A minibinder against ATP synthase subunit delta

The starting design was a 68-residue minibinder that laid two helices against a mostly helical face of ATP synthase subunit delta from an unclassified Candidatus Margulisiibacteriota organism. All structures and binding outcomes here were computed rather than measured.

The target, possibly a single domain of the protein: MRKKFEIDIPALLLEAEKNKCVESFEEDLFSLYKLYKSNYEVREVLTDPKYSLEFKMDCLKDIYKDANSSDFFYNFVALLMDYNLFSRLYSIYHKFQKLVAEKYNLTILQIITAVPLSREKNEKIKIKLELLLNNKIILKNIVDARIYGGLILKIPPDKIVDVSIRKKLLDLNQHIHNF

The starting binder: MKRRVYPRFYDPETGRYVEYKDLPEPRDLDYDELVDLYFEARRRGGEEAEAFARYVRRNIAEYRRRLQ

A model of the two together, with the target as the first chain:
Amino acid sequence: MRKKFEIDIPALLLEAEKNKCVESFEEDLFSLYKLYKSNYEVREVLTDPKYSLEFKMDCLKDIYKDANSSDFFYNFVALLMDYNLFSRLYSIYHKFQKLVAEKYNLTILQIITAVPLSREKNEKIKIKLELLLNNKIILKNIVDARIYGGLILKIPPDKIVDVSIRKKLLDLNQHIHNF
Amino acid sequence: MKRRVYPRFYDPETGRYVEYKDLPEPRDLDYDELVDLYFEARRRGGEEAEAFARYVRRNIAEYRRRLQ
């Protein structure tokens, strides 16, 4: 027995660089991972061999129609379909993101919000964080309604800035018990 | 409320109003709900389900515009 097909992540980055789409491809991979993780019907359609490659791609192109995703991205998705690699999508994305961050000297930050950030708010936060950290960043928005509002910022290696409404309520409850 | 409200929508591709009672109204659903609904409609297939999928996709486009 031997290993099955594996994605060569350094080669994938080189090809994305040749196509001048590294940033958009990294963003589209993250979006695809979120879509796959969060959506039962997406997983059912994308992984079922009874649906043709053409049908699956048509569905995805409809979802991404307004995102102006590159042909490079769609060719990579077709590769994922042909080799049944969707179960490895997080690992592929994580390795790619890490390699991009290392090559371009970027800091990867996660921001957790109760509702999705608008593009305007995301860009404003990114710019402020780049100034504070004196470095370029990749800002990844993760939605978690359980925080009720505000945000949680995760800064590698282990720093967390929690200014969520959930945290404020927990602090208030702790104050009441101590009083 | 008292009354079931089935999706009723204009389909520009066919030039007709369609009523589709097998799936919920996409209006005011969040993004993940809309995407699941789109894929379920596409999986079901058929003329009315495909028209409904196009309607859901338009709701996805509207959702994205509100985010920008």

The binder's first helix set Val35, Tyr38 and Phe39 against a hydrophobic patch formed by target Leu35, Val42, Val45, Cys59 and Ile63. At its acidic rim, binder Arg42 paired with target Asp58 and Asp62, and binder Arg43 with target Glu41. The second helix brought Arg57, Arg64 and Leu67 alongside target Asp62, Ile63 and Pro116, respectively.

The first trial was D36Q, and this variant was predicted to perform better against the target than the starting design. In the first helix, Asp36 had touched target Asn39 and Glu41 and hydrogen bonded to the backbone of Tyr40 and Glu41. Glutamine only rested against Glu41, but binder Asp32 gained hydrogen bonds to target Ser38 and Asn39, and binder Tyr31 reached target Leu35. Removing a negative charge beside Glu41 may have helped. The change was kept.

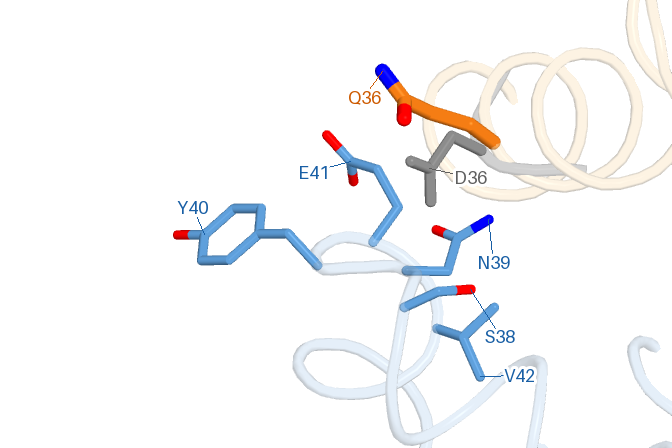
D36Q near target Ser38 through Val42, with the old side chain gray, the new one orange and target residues blue. Each close-up shows one of several predicted models, with close polar atoms joined by dashes; the text goes by what most predictions agree on, which may be fewer bonds.

Under L23F/D32N/R43K/R57Q, the modelled interaction was favoured over that of the best design so far. Binder Lys43 formed salt bridges with both target Glu41 and Glu44, where arginine had bridged only to Glu41. Binder Gln57 traded a salt bridge with target Asp62 for a hydrogen bond to its backbone, and removed a positive charge near target Lys65. Binder Asn32 preserved the aspartate's hydrogen bonds, while loop position 23 had no lasting contact. No single change could be credited, and all four were carried forward.

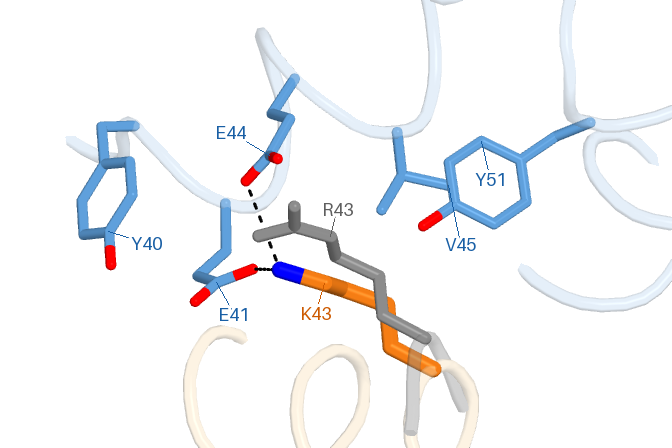
R43K beside target Glu41, Glu44, Val45 and Tyr51.

Modelling Y17R suggested poorer binding than the best design so far. Neither side chain at this site in the binder's third strand steadily touched the target. Binder Phe39 lost a recently acquired contact with target Leu46, but the contacts offered no clear explanation. Tyr17 stayed.

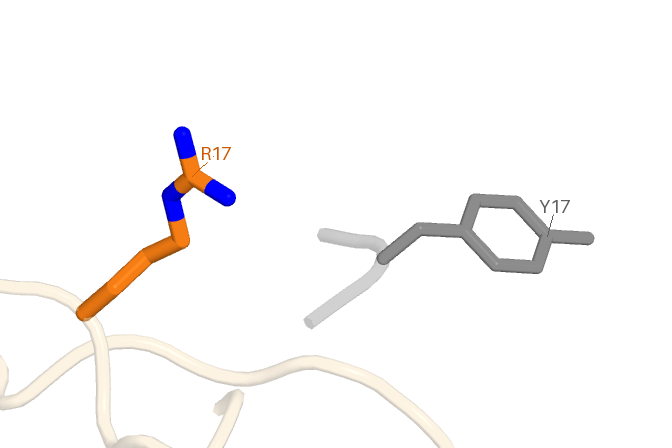
Y17R, with the old binder laid onto the new pose and no target residue near enough to draw.

The E40R/R42W/Q57E/Q68Y variant was predicted to perform far worse than the best design so far. It could not be placed reliably, leaving only the old contacts to reason from. Binder Arg42 had paired with target Asp58 and Asp62, which tryptophan cannot do, and Glu57 put an acid where glutamine had met Asp62. Either could have hurt, though neither was separated from the changes at binder position 40, beside target Glu41, or at the loosely engaged C terminus. The set was dropped.

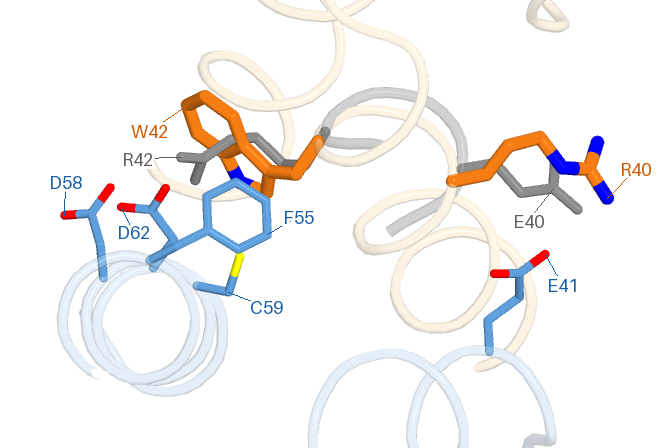
R42W and E40R laid onto the earlier pose, with target Glu41, Phe55, Asp58, Cys59 and Asp62.

With R64I, the computed interaction was disfavoured relative to the best design so far. From the second helix, Arg64 had hydrogen bonded to the backbone of target Ile63 and leaned on Ala67. Isoleucine, shorter and without a side-chain donor, found no steady partner, which probably explained the loss. Arginine was retained.

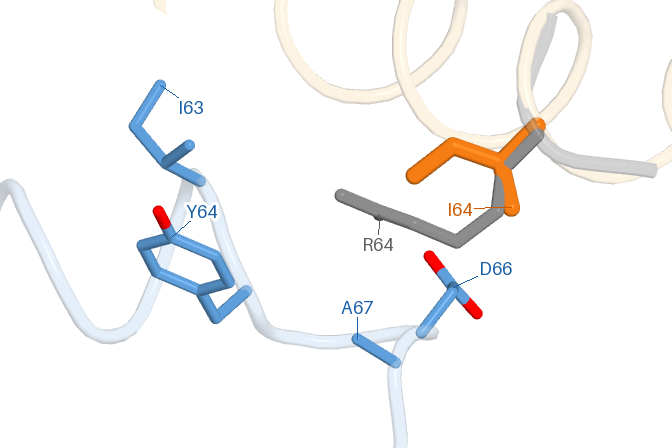
R64I near target Ile63, Tyr64, Asp66 and Ala67.

Calculations on R64D suggested binding about equal to the best design so far. Aspartate gave up the arginine's contacts but met target Ser118 and Arg119, hydrogen bonding to the latter's backbone. Meanwhile binder Leu67 lost its backbone bond to Arg119, and binder Phe39 lost contact with target Leu46 and Ile63. The new polar contacts may have offset these losses, but the change was not adopted.

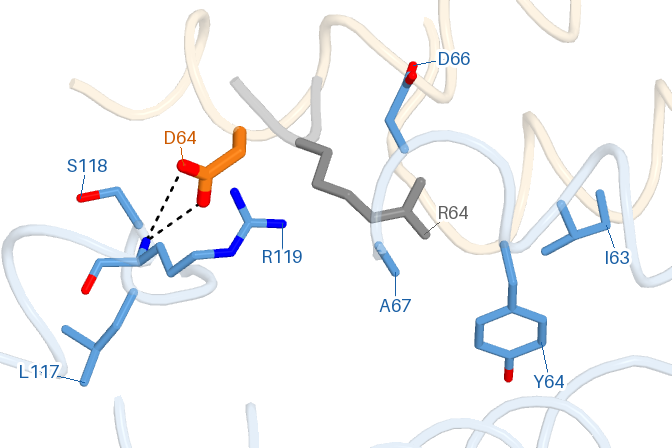
R64D among target Ile63, Ala67, Ser118 and Arg119.

Against the target, K43E was expected to perform far worse than the best design so far. Binder Lys43 had lain across target Val45 and Tyr51 while pairing with Glu41 and Glu44. No dependable arrangement emerged for the variant, but the likely cause was that reversing the charge turned attraction into repulsion. Lysine stayed.

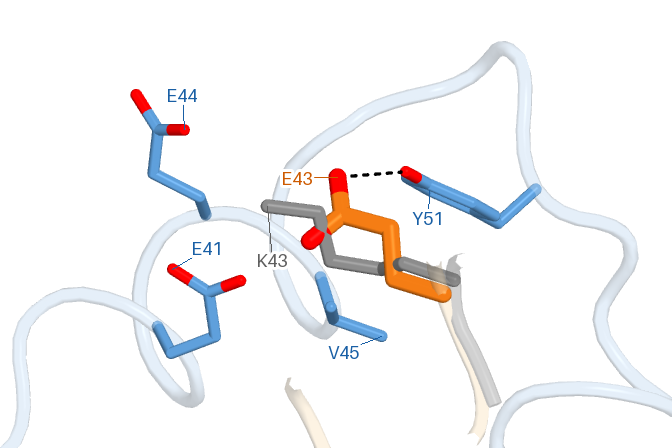
K43E with target Glu41, Glu44, Val45 and Tyr51.

Under Q57D, the predicted interaction was strongly disfavoured compared with the best design so far. Binder Gln57 had hydrogen bonded to the backbone of target Asp62 and touched Lys65. The variant's placement was uncertain, but aspartate cannot donate that bond and would bring negative charge near target Asp62 and Asp66, a plausible reason for the result. It was discarded.

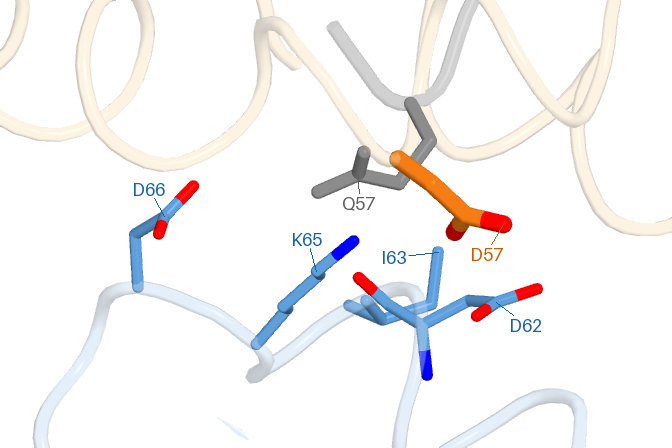
Q57D laid onto the earlier pose, beside target Asp62, Ile63, Lys65 and Asp66.

Modelling Q57R suggested essentially unchanged binding relative to the best design so far. The restored arginine still touched target Asp62, but lacked the backbone hydrogen bond and sat near the like charge of Lys65. That bond therefore seemed dispensable, pointing to charge or short reach as the trouble with aspartate. Gln57 remained.

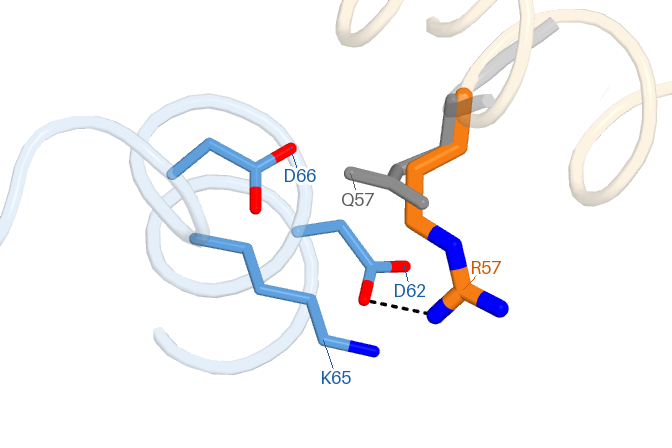
Q57R near target Asp62, Lys65 and Asp66.

The Q36M/E40Y/Q57K/A61R variant was computed to perform worse than the best design so far. Binder Met36 and Tyr40 lay against target Glu41, as their predecessors had. In the second helix, Lys57 exchanged the backbone bond for a salt bridge with target Asp62, and Arg61 paired with target Asp66, which alanine had simply touched, while approaching the positive Lys65. Added salt bridges were evidently no guarantee of improvement. The harmful change was not isolated, and none was kept.

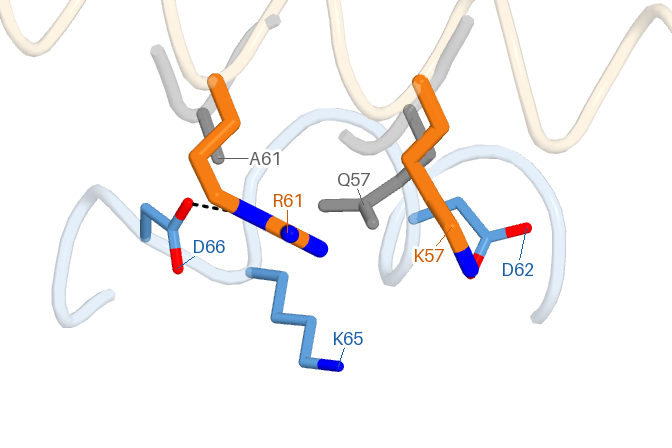
Q57K and A61R facing target Asp62, Lys65 and Asp66.

With R3I, the modelled interaction was favoured over that of the best design so far. Neither residue at this site in the binder's first strand held a contact with the target, so the interface did not explain the gain. Binder Phe39 lost its contact with target Leu46, as it had in several poorer variants, making that contact a weak guide. Ile3 was carried forward.

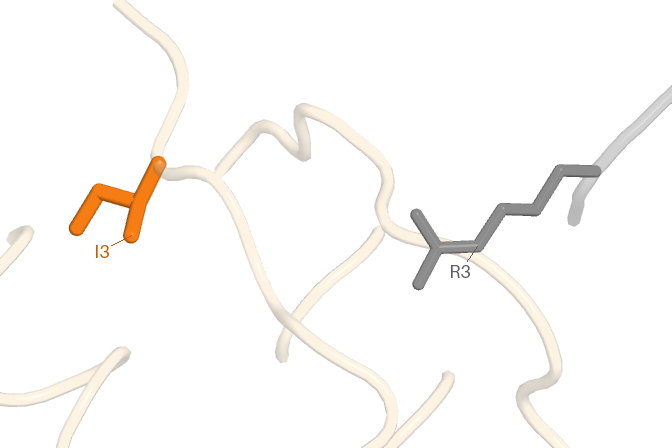
R3I, with the old binder laid onto the new pose and no target residue within drawing range.

Calculations on M1V/Y38N/F39T/Q57E suggested far poorer binding than the best design so far. Binder Tyr38 and Phe39 had together covered target Val42, Val45, Cys59 and Ile63, whereas binder Met1 only grazed the target. No trustworthy complex emerged. Small polar side chains would probably leave the hydrophobic patch poorly covered, although the acid at binder position 57 was also a suspect. All four were dropped.

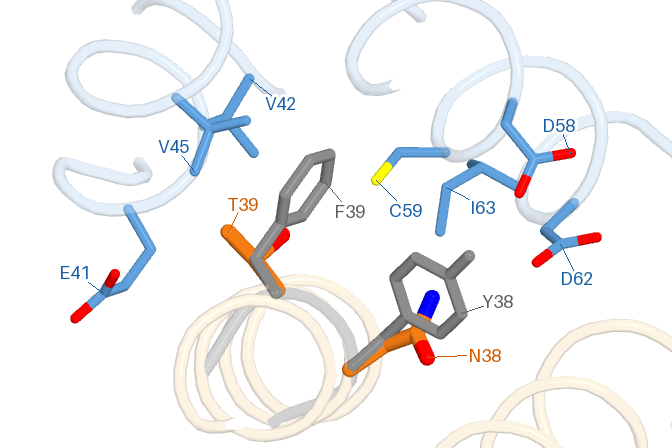
F39T and Y38N laid onto the earlier pose, over target Val42, Val45, Cys59, Asp62 and Ile63.

Against the target, D22P/K43R/Q57R/R64L was predicted to perform far worse than the best design so far. Binder Arg43 kept the salt bridge to target Glu41 but not Glu44, Leu64 lost the bond to the target Ile63 backbone, and binder Asn32 loosened its hold on target Asn39. Binder Arg57 paired with target Asp66, and loop position 22 remained without a steady contact. Since Q57R alone had been neutral and R64I harmful, leucine was a plausible contributor, though unproven. The set was rejected.

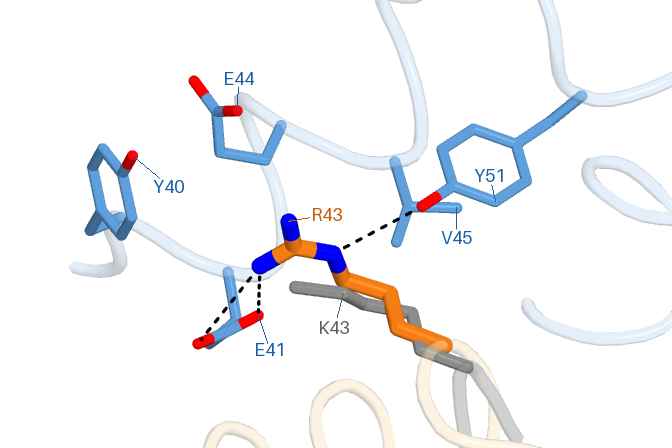
K43R alongside target Glu41, Glu44, Val45 and Tyr51.

Under N32D/E40R/Q57R/Q68E, the computed interaction was about the same as for the best design so far. Binder Arg40 replaced a like-charge approach to target Glu41 with a salt bridge, and Arg57 paired with target Asp66 while nearing Lys65. Binder Asp32 kept most of its hydrogen bonding but lost the bond to the target Ser38 backbone, and terminal Glu68 only brushed target Arg119. Gains and losses may have cancelled, or each may have mattered little. Nothing was carried forward.

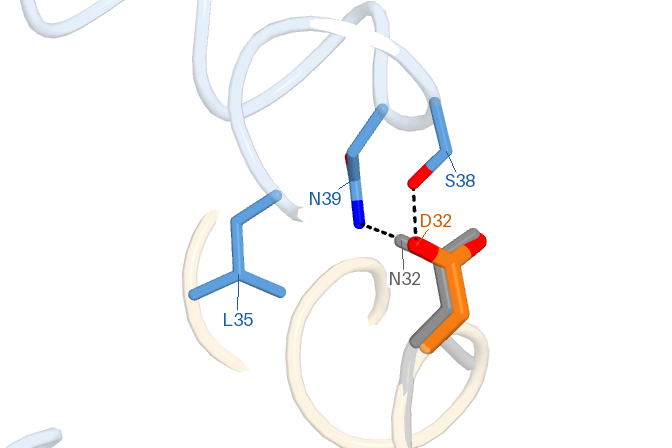
N32D next to target Leu35, Ser38 and Asn39.

Modelling R42Y suggested much poorer binding than the best design so far. Tyrosine still touched target Phe55, but lost the arginine's contact with Cys59 and its salt bridges to Asp58 and Asp62. Made alone, this change argued that the site favoured a long, positive side chain that could both pack and reach the acids. Arg42 stayed.

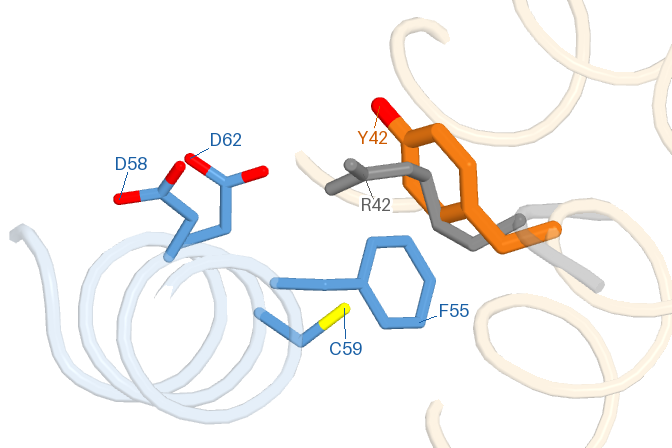
R42Y against target Phe55, Asp58, Cys59 and Asp62.

The F39M/E40M/R64Q/L67V variant was expected to perform worse than the best design so far. Binder Met39 covered much of the phenylalanine's patch but missed target Ile63. Binder Val67 lost the leucine's packing against target Pro116 and its backbone bond with Arg119. Met40 still touched target Glu41, and Gln64 preserved the bond to target Ile63, so thinner packing at binder positions 39 and 67 seemed the likelier cause. None was retained.

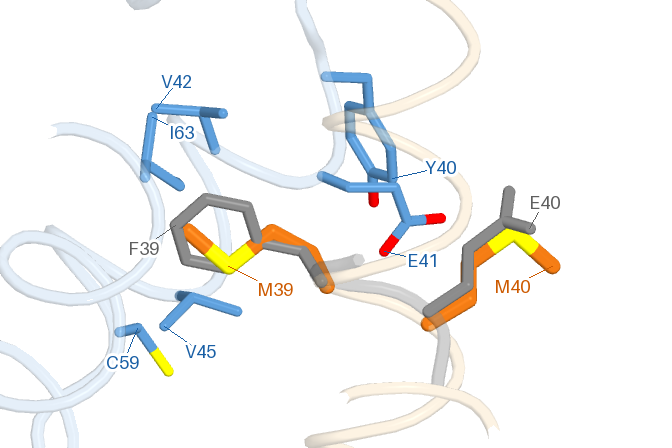
F39M and E40M near target Glu41, Val42, Val45, Cys59 and Ile63.

With Y38I, the predicted interaction was strongly disfavoured relative to the best design so far. Binder Tyr38 had lain against target Cys59, Asp62 and Ile63 and hydrogen bonded to Asp62. Isoleucine merely touched Asp62, and binder Gln57 also lost its bond to that residue's backbone. Hydrophobicity alone apparently could not replace the ring's reach and its hydroxyl, so tyrosine stayed.

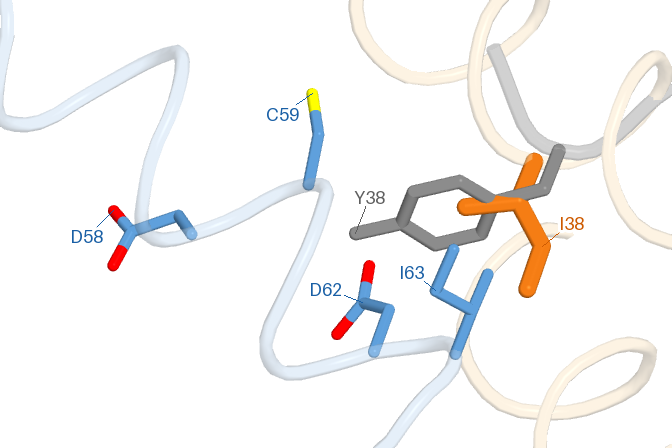
Y38I beside target Asp58, Cys59, Asp62 and Ile63.

The best design overall carried R3I/L23F/D32N/D36Q/R43K/R57Q. It was predicted to bind far better than the start, with a confidently modelled interface.

Its sequence: MKIRVYPRFYDPETGRYVEYKDFPEPRDLDYNELVQLYFEARKRGGEEAEAFARYVQRNIAEYRRRLQ

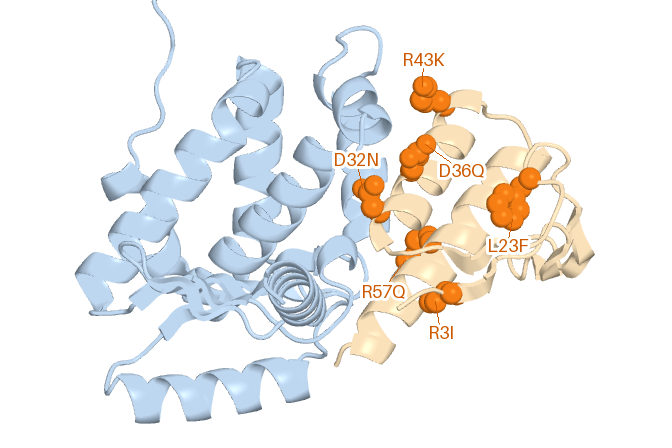
The final complex, with the target pale blue, the binder pale orange and side chains that differ from the start as orange spheres.

For this target, the predictions favoured a first helix with aromatic residues over the hydrophobic patch and positive charges at its acidic rim. That meant binder Tyr38 and Phe39 against target Cys59 and Ile63, binder Arg42 toward target Asp58 and Asp62, and binder Lys43 toward target Glu41 and Glu44. Single changes supported positions 38, 42 and 43, while the case for Phe39 rested on combined ones. Nearby on the binder, glutamine was preferred to aspartate at 36, and position 32 supplied hydrogen bonds to target Ser38 and Asn39.

On the binder's second helix, the predictions favoured glutamine or arginine at 57, a polar side chain able to bond to the target backbone at 64 and, less certainly, leucine at 67. They argued against acids at 43 or 57, an aliphatic residue at 64, an aromatic replacement for Arg42, and giving up the rings at 38 and 39.